# A helical minibinder against a Lactobacillaceae family 2 glycosyltransferase

The surface this binder covers is a largely helical stretch near the C-terminus of a glycosyltransferase family 2 protein from Lactobacillaceae. It is rich in leucine, isoleucine and phenylalanine, with arginines and lysines alongside. The 66-residue binder lays two helices, joined by a short loop, against it.

Target sequence: MKRISIITPLYNGSKFVKSTIENAKKLNFNVKKYGYEVELVCVNDKPGDILNFKMPHEIIFKLIENHHNLGIQQSRVNGLKESTGDYIIFLDQDDELIVDNYISQLNKIKSADIVVGNLYIDFNNKKKKVFRNRKAMVDAIKEKTLLEYVNMITSPGQCLIRRNIIPVDWINSIMKINGADDLLLWLLLYDKGARFAVNEEIVYYHKTTFLGNLSSNSQAMFSSEKELIQILEKIGYPSEKIDILQETFILNHNLKLYDLWNLRLTIIRKIFYSIKFRLINKF

Starting binder: MISEEEFKRKLRRFFELAHKLLFNIDLMEQNYDEKIYKEAEKDFAEFSKLFAQIEKYMDEKARLKQ

In silico complex, binder last:
Amino acid sequence: MKRISIITPLYNGSKFVKSTIENAKKLNFNVKKYGYEVELVCVNDKPGDILNFKMPHEIIFKLIENHHNLGIQQSRVNGLKESTGDYIIFLDQDDELIVDNYISQLNKIKSADIVVGNLYIDFNNKKKKVFRNRKAMVDAIKEKTLLEYVNMITSPGQCLIRRNIIPVDWINSIMKINGADDLLLWLLLYDKGARFAVNEEIVYYHKTTFLGNLSSNSQAMFSSEKELIQILEKIGYPSEKIDILQETFILNHNLKLYDLWNLRLTIIRKIFYSIKFRLINKF
Amino acid sequence: MISEEEFKRKLRRFFELAHKLLFNIDLMEQNYDEKIYKEAEKDFAEFSKLFAQIEKYMDEKARLKQ
């Protein structure tokens, strides 16, 4: 019996916990005939928040209470430490697994360490598919794209991850400023030699409004990206990749055409990737 | 390594293609057209090849200055 652990941080989670449990139960029902079982680990990150739900008997269920608001990465790590499955899904409380398609993730993980599936987002009151096709997905999730352009993995929930590949450095390097903690995980997975696979089937529904404008990243995201750099330096991540990331983050937030006469390769790369993803991902 | 004159020609062509691609992408975002898309795919193939050549030249020149 192979076990899938869904880890769901909850904050003000009373209105989400029932639907999260039902999503996990439906997944368990659909995958049980293939020799899989589902464990749901919820992590309540708001002390004193009383969650109203009926204990599910169809799945393995655990509720962890954080003693303080610890943030999303620490909550995911706490849930991971209490989980027992060989396969990990980080499901956000307000999101949904597309259960009917999920066997496709399980088929792809057999030859990979992490599978990145396609997803829906809410855009103008409609579900919109994020990636046009397999090629767009392959190009978007490459290490080079993560370093030189932007993290295009919209949510960790679109990924199915083997437990044994999750880096100890990610578990031990908890980001205080929310935002770049996902990117930290992807970078450390690549650094560990993890095999990334693409699944073009839609397996996730990210229900928050997608803004899509990378040049308008918030001040909070830039602060998180600076913290990411400090962590990468502390753990000994390759310095050449850190230098690339620092320039990428600065250009994404403060790009000004101040010196085109002394062209830098980073500007050339930014032009190239901007055009590439506008063309191949949108059309 | 290509000559500086060849690099300048490739860089000029790279920016010409960038402008043409951005124009056609803007048109398609307003009103998609398969013929424009196929033209953009051809232009992007050349654009990608030029990018690789430009990247190689600039990387090599940076190493020689150390």

All structures and effects described here come from computation, with no experimental measurement. Each variant is built on and compared with the reference, meaning the best design so far. Residues belong to the binder unless marked as the target's.

## The loop and the helix faces

Consider Y32F. Relative to the reference, predicted affinity is neither raised nor lowered. Tyr32 sits in the loop against target Phe283, and phenylalanine keeps that contact, so the hydroxyl seems to add little.

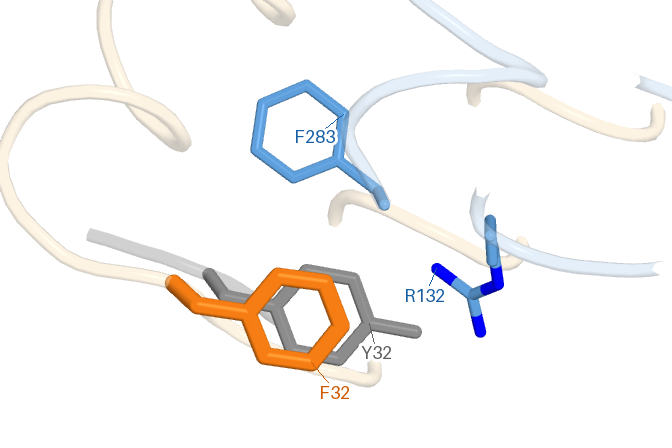
Y32F, with the old side chain in gray, the new one in orange, and target Arg132 and Phe283 in blue. Each close-up shows one of several predicted models, with close polar atoms joined by dashes; the text goes by what most predictions agree on, which may be fewer bonds.

Once Y37F+F44E is introduced, the design becomes a weaker binder in the prediction. On helix 2, Tyr37 hydrogen-bonds to target Arg132, while Phe44 lies among target Phe272, Ile275, Lys276 and Leu279. The variant cannot be placed reliably on the target. Burying a carboxylate in that greasy patch is a plausible cost, although this pair alone cannot assign blame.

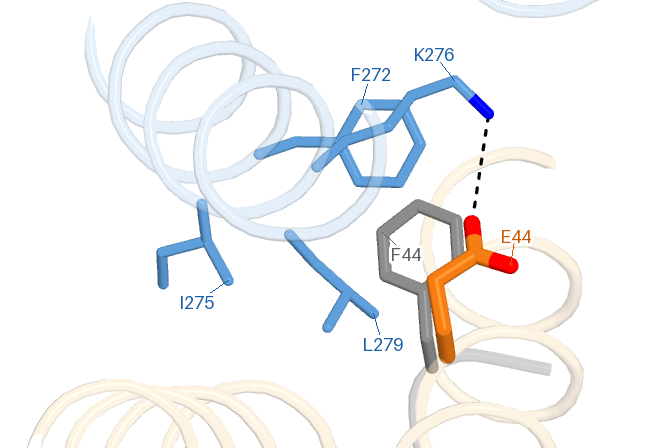
F44E with target Phe272, Ile275, Lys276 and Leu279.

M28W+E55D renders the binder less potent in its predicted binding. Met28 on helix 1 touches target Phe283, and Glu55 on helix 2 forms salt bridges with target Lys144 and Arg269. No dependable model of the new complex emerges. Tryptophan may be too bulky, aspartate too short to reach, or both.

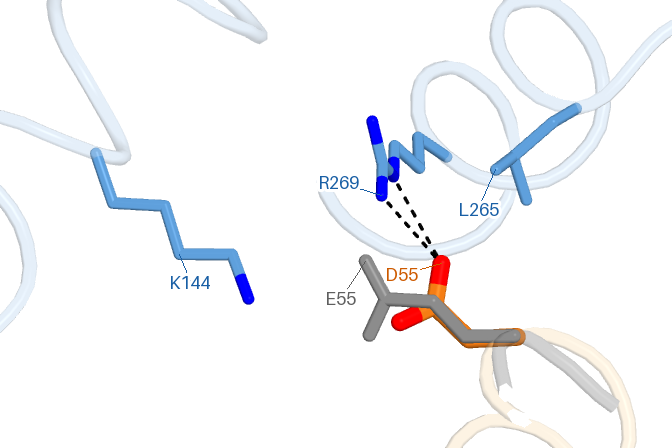
E55D with target Lys144, Leu265 and Arg269.

Take Y32Q, which leaves computed affinity about level with the reference. Glutamine gives up target Phe283 and only grazes target Phe123 and Asn124. Met28 also loses target Phe283, but Ala40 and Glu41 pick it up, so gains may offset losses as the binder resettles.

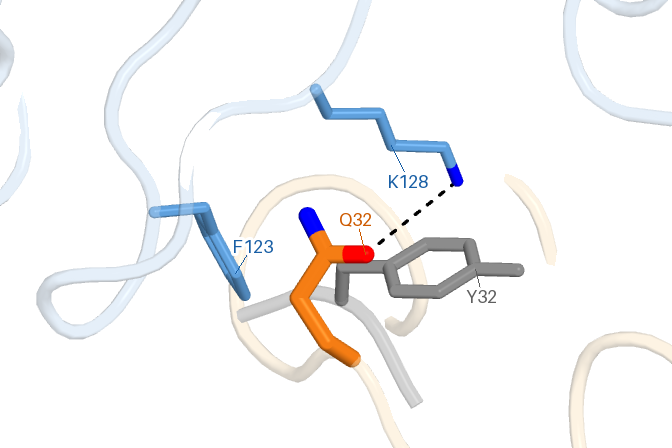
Y32Q near target Phe123 and Lys128, with the old binder overlaid on the new pose.

With F51W in place, the design is expected to bind more weakly. Phe51 on helix 2 nestles against target Ile268, Arg269 and Phe272. The tryptophan version has no trustworthy placement, so crowding by the larger indole is only an inference.

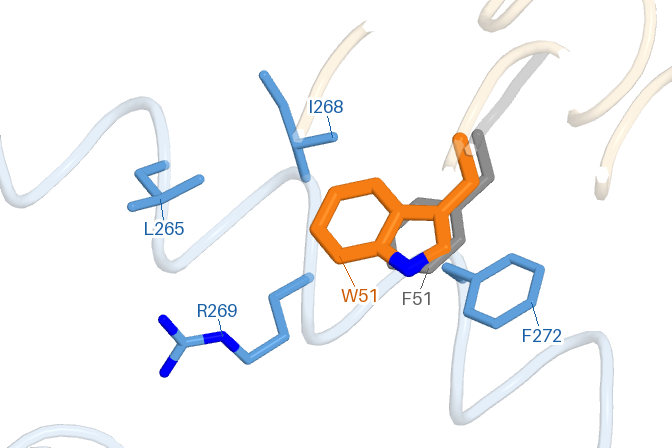
F51W with target Leu265, Ile268, Arg269 and Phe272.

F14N+D59N makes modelled binding less potent. Phe14 on helix 1 covers target Ile268 and Ile271, whereas Asp59 on helix 2 hardly reaches target Leu265 and Arg269. The new arrangement is uncertain. A small polar amide is a poor partner for isoleucines, but removing a negative charge near an arginine could matter too.

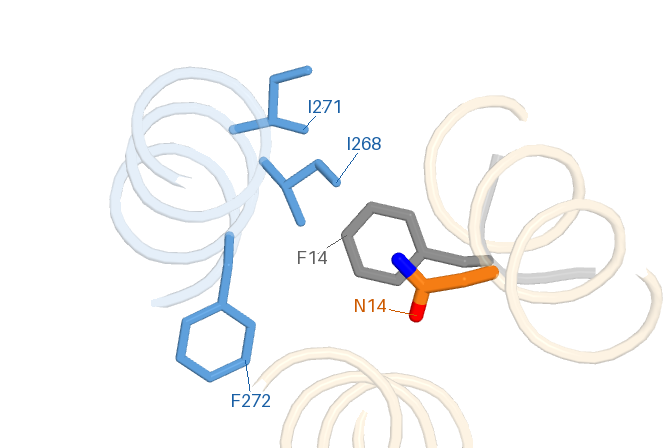
F14N with target Ile268, Ile271 and Phe272.

Now consider Y37F alone: predicted affinity is essentially unchanged. The hydrogen bond to target Arg132 goes, but the ring rests against that arginine and still meets target Leu279 and Phe283. This points to F44E as the likely liability in the earlier pair. The starting design is still the reference.

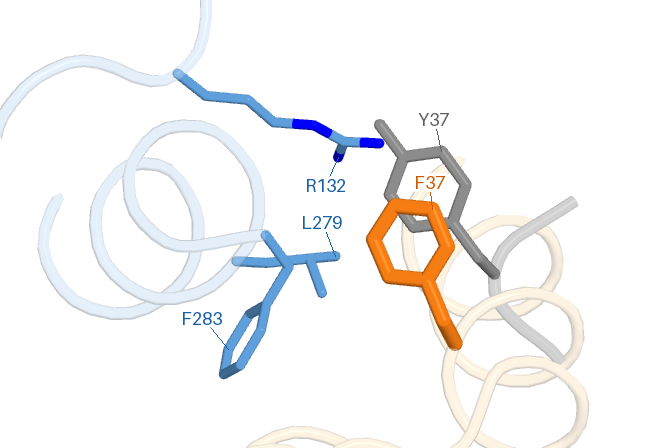
Y37F with target Arg132, Leu279 and Phe283.

## Along helix 1

Once F15M is introduced, the design becomes a tighter binder by prediction, and the new reference. Phe15 contacts target Leu263, Ile268 and Ile271. Methionine lets go of target Ile268 and extends to target Leu255 and Leu260, while Leu11 takes over the vacated contact. A flexible side chain probably follows this leucine-rich surface better than a rigid ring.

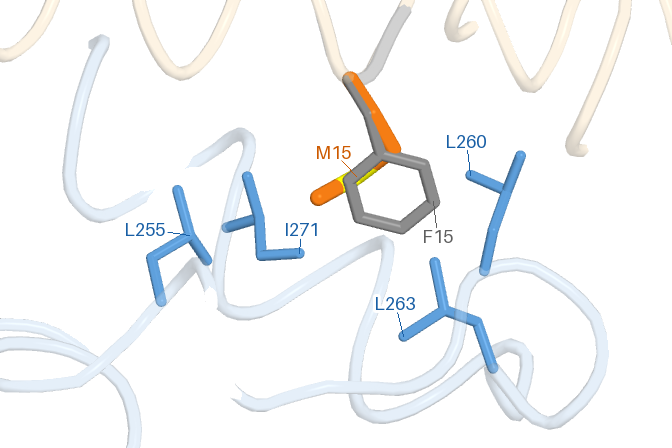
F15M with target Leu255, Leu260, Leu263 and Ile271, the old binder superimposed on the new pose.

M28A+Q53E renders the binder neither more nor less potent in the calculation, and is not kept. Alanine loses target Phe283 and just brushes target Phe123, while Ala40 gains contact with target Phe283, perhaps compensating. Position 53 on helix 2 has no lasting contact with the target as either residue.

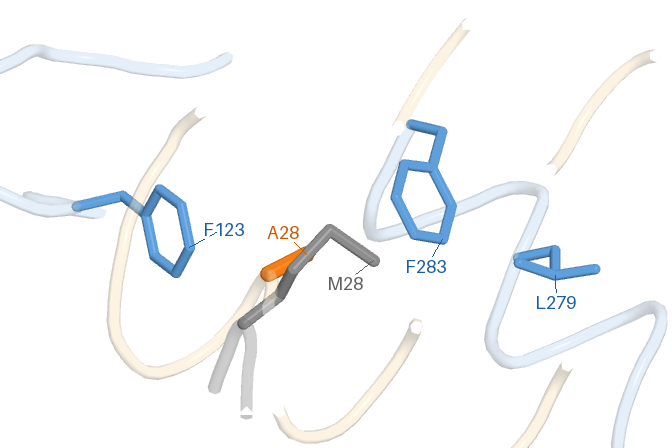
M28A with target Phe123, Leu279 and Phe283.

Consider K8M+H19E. Predicted affinity rises, and both substitutions carry forward. Lys8 leans on target Trp261; methionine keeps that contact and adds target Leu260, which Leu11 now reaches as well. Glu19 touches target Leu255 and Lys256, as histidine does. Wider hydrophobic coverage or an acid near the lysine could help, though no salt bridge appears there and the two effects cannot be separated.

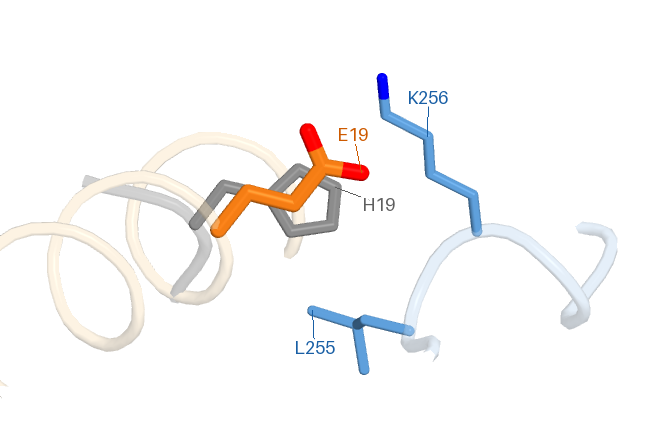
H19E with target Leu255 and Lys256.

## The C-terminal parts of both helices

After E19Y+F51V, the design is predicted to be a weaker binder. Tyr19 retains target Leu255 but loses target Lys256. In this reference Phe51 spans target Ile268, Arg269, Phe272 and Tyr273, of which valine reaches only Phe272. Nearby packing by Leu11, Phe14 and Met15 also thins. Valine probably underfills the site, although Tyr19 may share the cost.

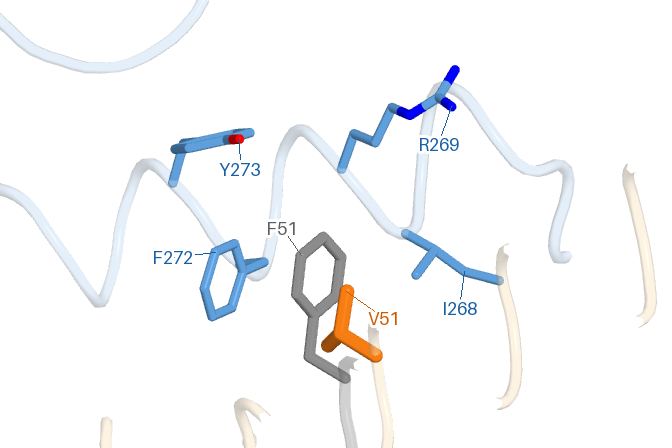
F51V with target Ile268, Arg269, Phe272 and Tyr273.

Q30H+M58Y leaves modelled binding about as potent as before, so the reference stands. His30 loses the glutamine's hydrogen bond to target Asn217 and its contact with target Leu214. Tyr58 keeps the methionine's contacts with target Leu265 and Ile268 and hydrogen-bonds to the backbone of target Leu263, but Asp59 loses its salt bridge to target Arg269. These changes may roughly cancel.

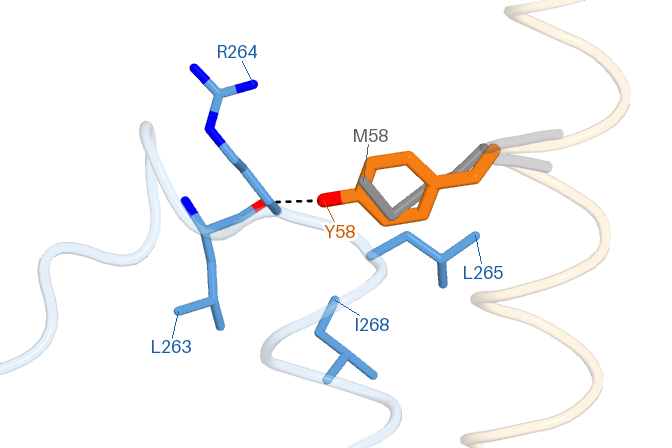
M58Y with target Leu263, Arg264, Leu265 and Ile268.

Take M28V. Computed affinity is raised, and valine joins the reference. The side chain switches from target Phe283 to target Phe123, while Glu29 and Tyr32 also come away from target Phe283. A compact hydrophobic group may suit this spot near the loop, but the contacts do not really explain the gain.

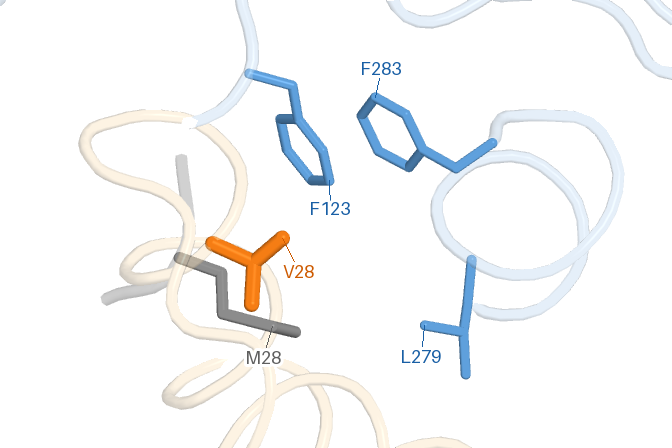
M28V with target Phe123, Leu279 and Phe283.

Once E29H+F51I is introduced, expected binding weakens. His29 trades the glutamate's salt bridges with target Arg278 and Lys282 for contact with target Phe283, and Asp26 also loses its bridge to target Arg278. Ile51 holds target Ile268 and Phe272 but misses target Arg269 and Tyr273. Either the lost charge pairing or the missing ring could be responsible.

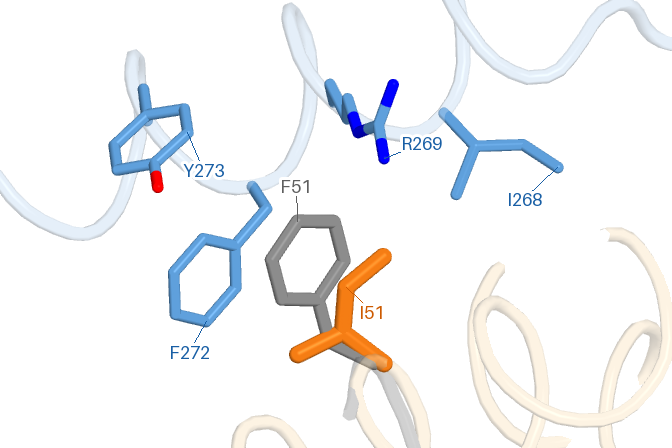
F51I with target Ile268, Arg269, Phe272 and Tyr273.

## The hydrophobic face and its charged rim

L11M+F44Y renders the binder more potent in predicted binding, and both are retained. Met11 on helix 1 keeps target Leu263 and Ile268 while releasing target Leu260. Tyr44 gives up target Ile275 but stays against target Phe272, Lys276, Leu279 and Ile280. Elsewhere, Val28 and Tyr32 reach target Phe283, and Tyr37 hydrogen-bonds to the backbone of target Lys282. The benefit may come from better seating around the loop, with neither substitution tested alone.

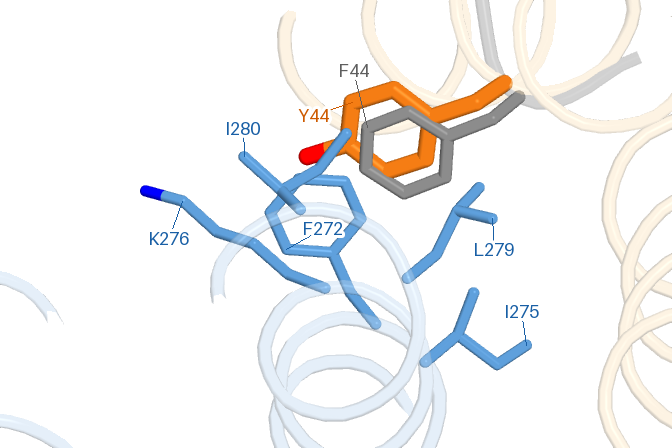
F44Y with target Phe272, Ile275, Lys276, Leu279 and Ile280.

Consider D26N+Y32D. Predicted affinity falls far below the reference. Neutral Asn26 on helix 1 loses the salt bridge to target Arg278, and so does Glu29. Tyr32 lies against target Phe123, Lys128 and Phe283, whereas aspartate meets only target Asn124. Disrupting charge pairing and loop packing together probably accounts for the large drop.

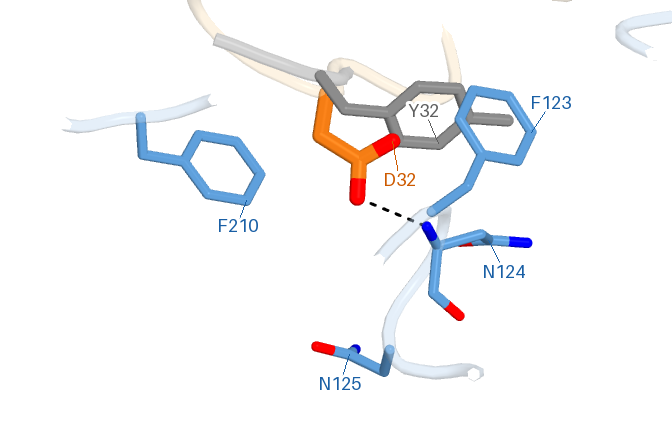
Y32D with target Phe123, Asn124, Asn125 and Phe210, the old binder overlaid on the new pose.

With E41F introduced, the design becomes a weaker binder in the model. Glu41 on helix 2 forms a salt bridge with target Arg132, which phenylalanine exchanges for contact with target Ile280. The added hydrophobic contact apparently does not repay the lost ion pair.

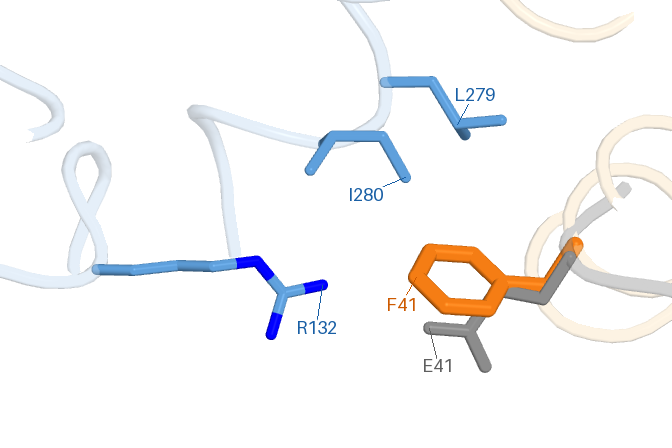
E41F with target Arg132, Leu279 and Ile280.

## The interface as a whole

The best design overall carries K8M+L11M+F15M+H19E+M28V+F44Y and is predicted to bind far better than the start.

Final binder: MISEEEFMRKMRRFMELAEKLLFNIDLVEQNYDEKIYKEAEKDYAEFSKLFAQIEKYMDEKARLKQ

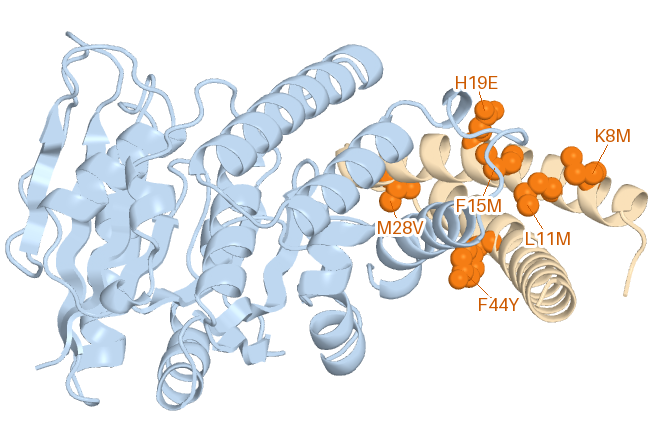
The final complex, with the target in pale blue, the binder in pale orange, and side chains that differ from the start as orange spheres.

The predictions favor a hydrophobic face with side chains sized to fit. Phe14, Leu21, Leu22, Ile25, Tyr44, Phe47 and Phe51 cover the target helix from Ile268 to Ile280. Position 44 does best with an aromatic ring, and position 51 with phenylalanine: tryptophan fares worse alone, as do valine and isoleucine in paired variants. Toward target Leu255, Leu260 and Leu263, methionine is favored at 15, while Met8, Met11 and Glu19 are supported only as members of pairs. Near the loop, valine is preferred at 28.

Around that face, the predictions favor acids opposite the target's basic residues: Asp26 and Glu29 at target Arg278, Glu29 also at target Lys282, Glu41 at target Arg132, and Glu55 and Asp59 at target Arg269. Of these, only Glu41 is tested alone. The hydroxyls of Tyr32 and Tyr37 look dispensable, at least in the starting design. The changes to avoid, on this evidence, are polar or charged replacements for the rings at 14 and 44, resizing position 51, and removing the rim's acids, especially Asp26 together with the ring at 32.